User: What is the target?

Reply: It is a helix-turn-helix transcriptional regulator from Agathobaculum, possibly just one domain of it.

User: Where does the binder sit? Here are the starting sequences.

Target: MYGSKYKIIYPALEAWMRANRVSISRLAEMSGVSETTMQNYAYGRHDPRLSLCRRLVELTGIPFEELFNEK

Starting nanobody: DVQLQESGGGLVQAGGSLRLSCAASGSVSSLYAMGWWRQAPGKEREFVARILIGINTKLADSVKGRFTISIDSAENTLALQMNRLKPEDTAVYYCFAINGRSYWGQGTQVTVSS

This is the structural model for those sequences.
Amino acid sequence: MYGSKYKIIYPALEAWMRANRVSISRLAEMSGVSETTMQNYAYGRHDPRLSLCRRLVELTGIPFEELFNEK
Amino acid sequence: DVQLQESGGGLVQAGGSLRLSCAASGSVSSLYAMGWWRQAPGKEREFVARILIGINTKLADSVKGRFTISIDSAENTLALQMNRLKPEDTAVYYCFAINGRSYWGQGTQVTVSS
Repeated sequence: MYGSKYKIIYPALEAWMRANRVSISRLAEMSGVSETTMQNYAYGRHDPRLSLCRRLVELTGIPFEELFNEK
Repeated sequence: DVQLQESGGGLVQAGGSLRLSCAASGSVSSLYAMGWWRQAPGKEREFVARILIGINTKLADSVKGRFTISIDSAENTLALQMNRLKPEDTAVYYCFAINGRSYWGQGTQVTVSS
């Protein structure tokens, strides 16, 4: 197990998921990707494709710049 | 596939009200979200409101207190009640839906005269 491998690197996305009680698995389902694919994006292993970025903006209503700002 | 049919747009004076409707048909049993974006001339689309079905709603700050979003799940019809309309609310309003893929309506024009 890798501690940094399981930390969501997008603070706005993480806050949104906590506020709405949406798990990585549920977010993946809503976004049309596998749970593994969503984990790879949320944990920073892969850059998200534009289509996934667009869908997350649509789902959350959070502007792209804020949603994908790392901290 | 999901098909979206918007209605209810029109011309209204500032301070007035309009109710937009969006009827969803096709593969609607698996919808996760529905909502509205709007686009004023020469501007990018902006978020207005969204329902995460069975979870919650979100409204843009610029419309909180004036707009209400709701869904009739029996009819798969999304509604946006727009009260105390301002000229800055003038835009084409697009219904959207998500079932893993995004679907968009054709848009309905809302014009608010001062």

Reply: It covers a mostly helical surface that includes target Trp16 and Asn20, the stretch from Arg26 to Gly32, and the stretch from Arg55 to Gly61. Numbering is sequential along each chain, with no antibody scheme. All structures and outcomes here are computed, and none is measured. Each round is compared with the template, the best design so far.

User: What happens with Y32F in CDR1 and G100S in CDR3?

Reply: The pair ranks lower. In the template, binder Tyr32 lies against target Arg26, Glu29 and Met30 and hydrogen-bonds to Glu29, while binder Gly100 uses its backbone to bond to target Met30 and Arg55. The variant cannot be placed reliably, so neither swap can be singled out.

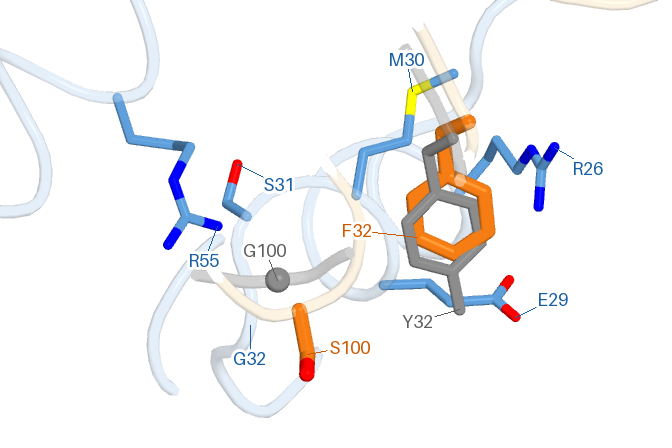
Y32F and G100S near target Glu29, Met30 and Arg55, with old side chains gray, new ones orange and target residues blue. These views use one predicted model apiece and draw its polar contacts as dashes; some don't hold up in repeat predictions, and the text doesn't count them.

User: And I55V in CDR2 with R101K in CDR3?

Reply: The ranking holds level. Binder Ile55 only grazes target Asn20, Val22 and Met30, and valine grazes just Asn20. Binder residue 101 skims target Arg55 as either arginine or lysine. These conservative swaps seem to have little to disturb.

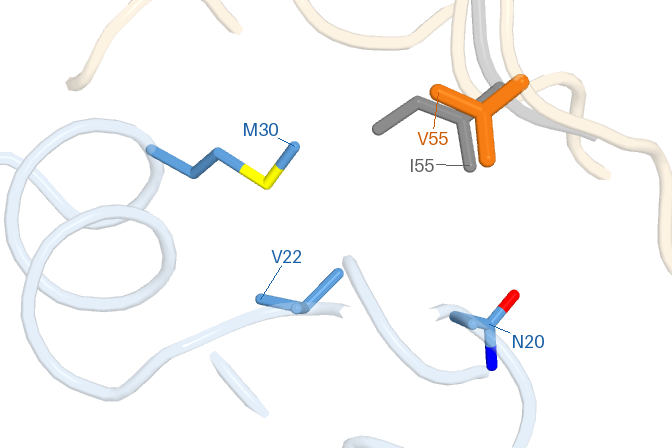
I55V beside target Asn20, Val22 and Met30.

User: What about R50N in CDR2?

Reply: It ranks far higher and becomes the template. Asparagine keeps the arginine's hydrogen bond to the backbone of target Leu59, and binder Leu52 now also rests against target Asn20. A compact, neutral side chain may make that bond without having to accommodate arginine's length and charge.

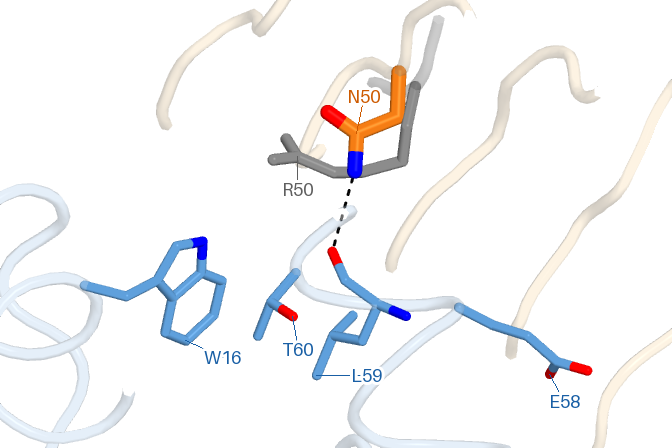
R50N with target Trp16, Glu58, Leu59 and Thr60.

User: How do L52F and N56T, both in CDR2, fare?

Reply: Much lower than the template. Binder Leu52 normally nestles against target Trp16 and Asn20, and binder Asn56 hydrogen-bonds to that same Asn20. The variant has no dependable placement. The ring might crowd this patch, or threonine might miss the bond.

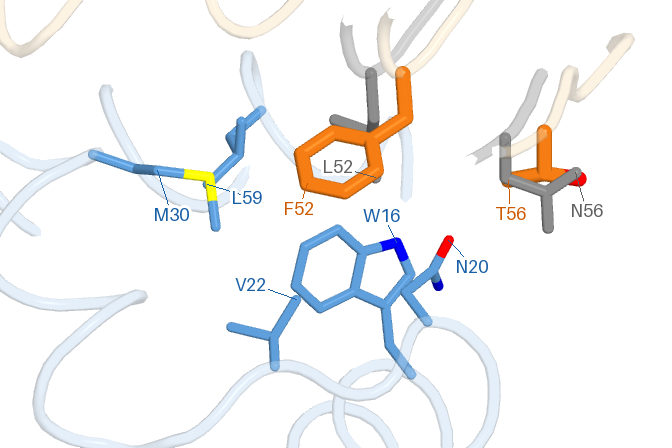
L52F and N56T near target Trp16, Asn20 and Met30.

User: What does Y32L do with S102E in CDR3?

Reply: This design also ranks far lower, and its binding geometry is uncertain. Leucine removes the binder's aromatic ring beside target Glu29 and Met30. Glutamate replaces binder Ser102, which bonds to target Arg55 and Glu58, and could be repelled by Glu58. Either swap might be responsible.

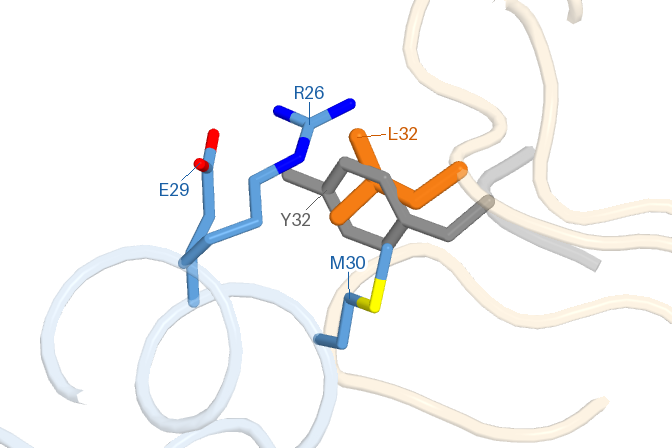
Y32L beside target Arg26, Glu29 and Met30.

User: And S102P alone?

Reply: It ranks about the same, so the template stays. Proline gives up the serine's hydrogen bonds to target Arg55 and Glu58 and leans against Arg55 instead. Those bonds appear dispensable, at least when a compact side chain supplies other contact.

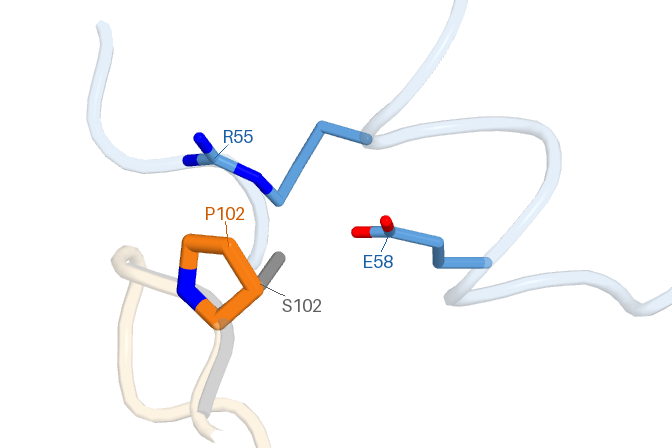
S102P next to target Arg55 and Glu58.

User: What comes of Y32F with K58N in CDR2?

Reply: Together they rank higher, and both are carried forward. Binder Phe32 stays against target Glu29 and Met30, though the Glu29 hydrogen bond and Arg26 contact go. Binder Lys58 only brushes target Thr60, Gly61 and Ile62, whereas its asparagine replacement bonds to target Asn20. Binder Trp37 also picks up target Gly61. The credit cannot be divided here, but the tyrosine hydroxyl looks unnecessary, which casts suspicion on G100S in the first round.

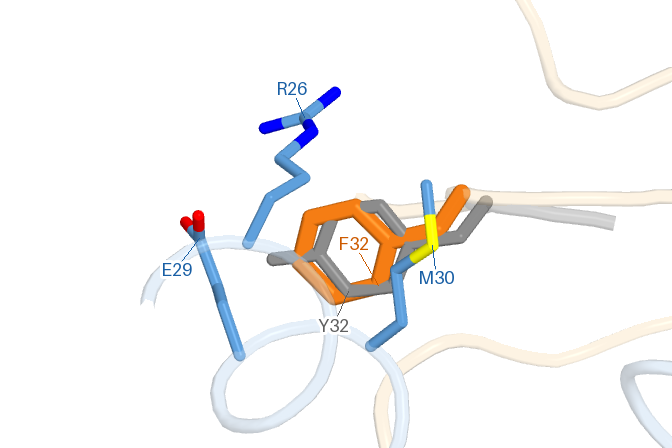
Y32F alongside target Arg26, Glu29 and Met30.

User: What about F96L and N99D in CDR3?

Reply: The design ranks higher, making this the new template. Binder Leu96 settles against target Glu58, which phenylalanine hardly reaches. Binder Asn99 has a faint contact with target Met30, and aspartate has no lasting contact at all. The leucine's fit is a plausible cause, although the added negative charge could also matter.

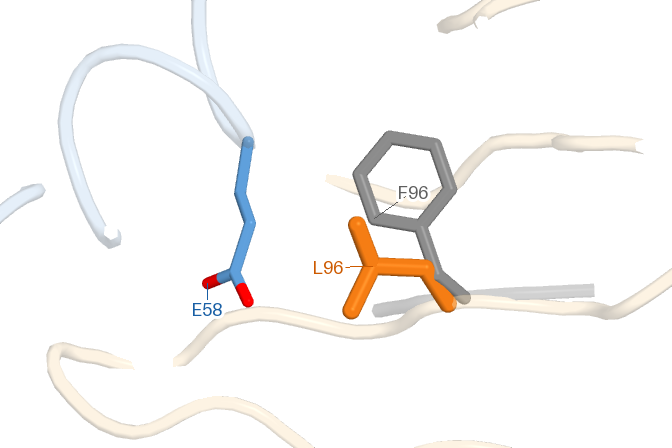
F96L next to target Glu58.

User: How about V28I in CDR1 with N56S?

Reply: There is no clear change in rank. Binder residue 28 makes no consistent target contact in either form. Binder Ser56 keeps the hydrogen bond to target Asn20 but loses the asparagine's snug fit against it. The backbone bond from binder Gly100 to target Met30 also drops out, at no evident cost.

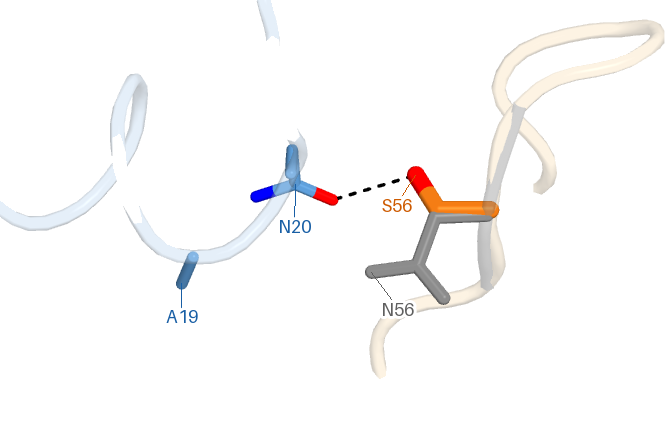
N56S near target Ala19 and Asn20.

User: And N56S by itself?

Reply: Again it ranks level with the template, which is retained. Serine still bonds to target Asn20, suggesting that a small polar side chain is enough at binder position 56.

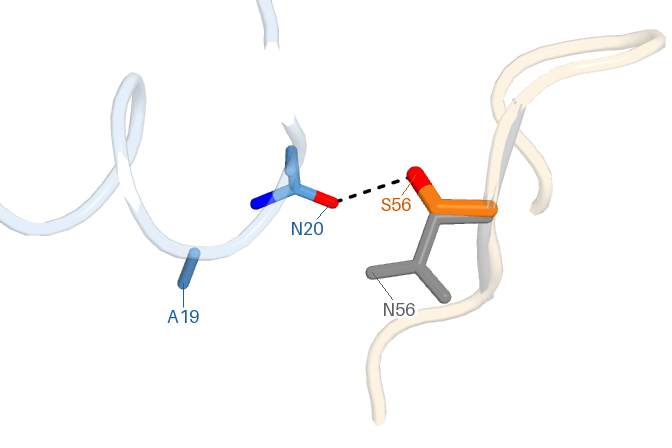
N56S with target Ala19 and Asn20.

User: What happens with N50T and S102R?

Reply: They rank far lower. Binder Thr50 scarcely reaches target Leu59, and the backbone hydrogen bond is gone. Binder Arg102 lies along target Arg55 and Glu58 and forms a salt bridge with Glu58, but its charge comes close to target Arg54 and Arg55. Binder Ile98 also loses target Glu58, and binder Gly100 loses its bond to target Arg55. Both the missing bonds and charge repulsion could contribute.

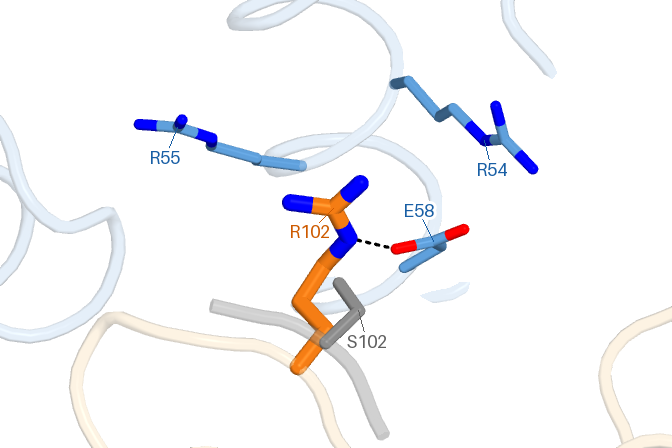
S102R among target Arg54, Arg55 and Glu58.

User: What does the reversal N58K do?

Reply: It leaves the ranking essentially unchanged, and the template keeps its asparagine. Binder Lys58 bonds to the backbone of target Thr60 in place of target Asn20. Binder Trp37 loses target Gly61, while binder Phe32 and Ile55 gain target Arg26 and Asn20, respectively. The position seems tolerant, hinting that Y32F mattered more in their shared round, though the template has changed since.

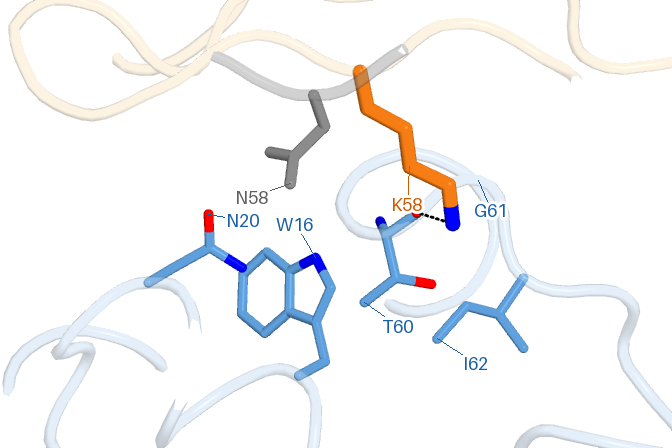
N58K near target Asn20, Thr60 and Gly61.

User: And N50Y with L96F?

Reply: That combination ranks much lower. Binder Tyr50 keeps the bond to the backbone of target Leu59, adds one to target Trp16, and presses against Trp16, Leu59 and Thr60. Binder Phe32 gains target Arg26, while binder Phe96 largely loses touch with target Glu58. These contacts do not readily explain so large a drop. Bulk at position 50 may be costly, as arginine suggested, but L96F also undoes part of an earlier gain.

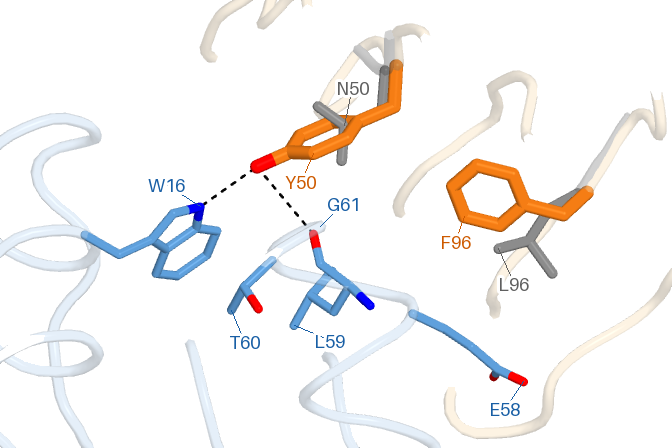
N50Y and L96F with target Trp16, Glu58 and Leu59.

User: How do I98V and G100V in CDR3 fare?

Reply: They rank lower. Binder Val98 keeps target Arg55 and Leu59 but loses Glu58. Binder Val100 meets target Gly32 and keeps its backbone bond to target Arg55, but not to Met30. Binder Asp99 gains a backbone bond to target Arg55, while binder Ser102 loses its bond there and binder Trp104 loses target Glu58. The loop seems to sit differently, perhaps because of either swap.

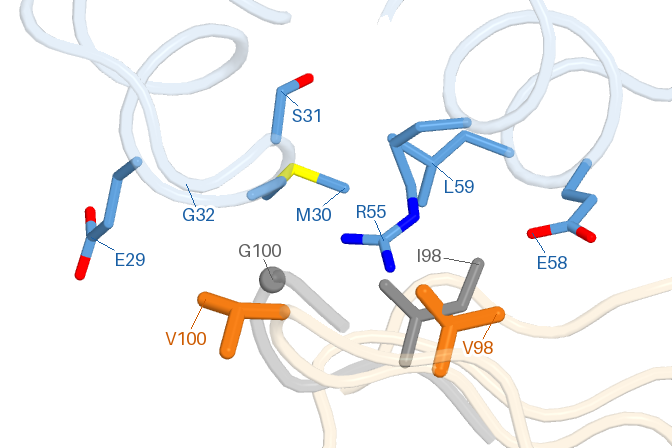
I98V and G100V near target Met30, Gly32, Arg55 and Glu58.

User: What about I55R with G100F?

Reply: The result ranks below the template. Binder Ile55 now rests on target Arg26, and arginine keeps that contact while bringing like charges together. Binder Phe100 behaves like valine, meeting target Gly32 and bonding to Arg55 but no longer to Met30. That bond disappeared harmlessly once before, so any cost at position 100 may come from fitting in a side chain.

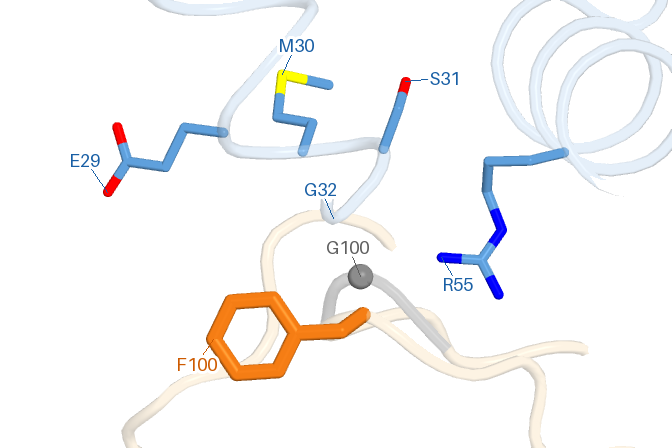
G100F near target Met30, Gly32 and Arg55.

User: And L52M with N56M?

Reply: This pair ranks lower too. Binder Met52 keeps the leucine's contacts with target Trp16 and Met30 but loses Asn20. Binder Met56 touches target Asn20 without hydrogen-bonding to it, and binder Phe32 gains target Arg26. A poorer hold on Asn20 is a plausible explanation, and both swaps affect it.

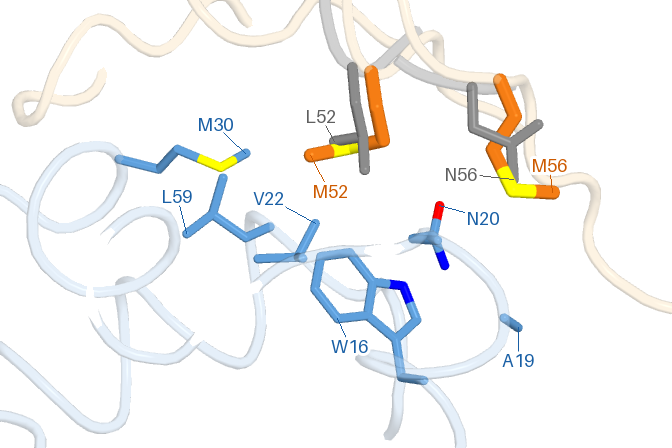
L52M and N56M around target Trp16, Asn20 and Met30.

User: Which design is best overall?

Reply: The template carrying Y32F, R50N, K58N, F96L and N99D. It ranks far higher than the start, and its interface is predicted with confidence.

Final nanobody: DVQLQESGGGLVQAGGSLRLSCAASGSVSSLFAMGWWRQAPGKEREFVANILIGINTNLADSVKGRFTISIDSAENTLALQMNRLKPEDTAVYYCLAIDGRSYWGQGTQVTVSS

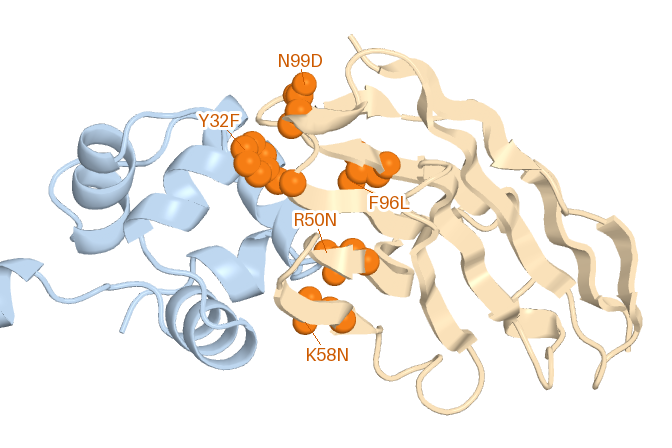
The final complex, with the target pale blue, the binder pale orange and side chains that differ from the start as orange spheres.

User: What does this target want from a binder?

Reply: The predictions most clearly favor a compact, neutral side chain at binder position 50 that can bond to the backbone of target Leu59, as asparagine does. They also favor binder Phe32 against target Glu29 and Met30, binder Leu52 against target Trp16, Asn20 and Met30, and binder Asn56 or Ser56 bonding to target Asn20.

Around target Arg55 to Gly61, the favored design uses hydrophobic binder residues: Leu96 and Ile98, with framework Trp37, Phe47 and Trp104. It keeps binder Gly100 for close backbone contact, and serine or proline suits position 102. Binder position 58 accepts asparagine or lysine.

The predictions disfavor arginine at binder position 50. More tentatively, since these swaps come in pairs, they argue against threonine or tyrosine there, replacing binder Leu52 or Gly100, a charge at binder position 102, and arginine at binder position 55 facing target Arg26.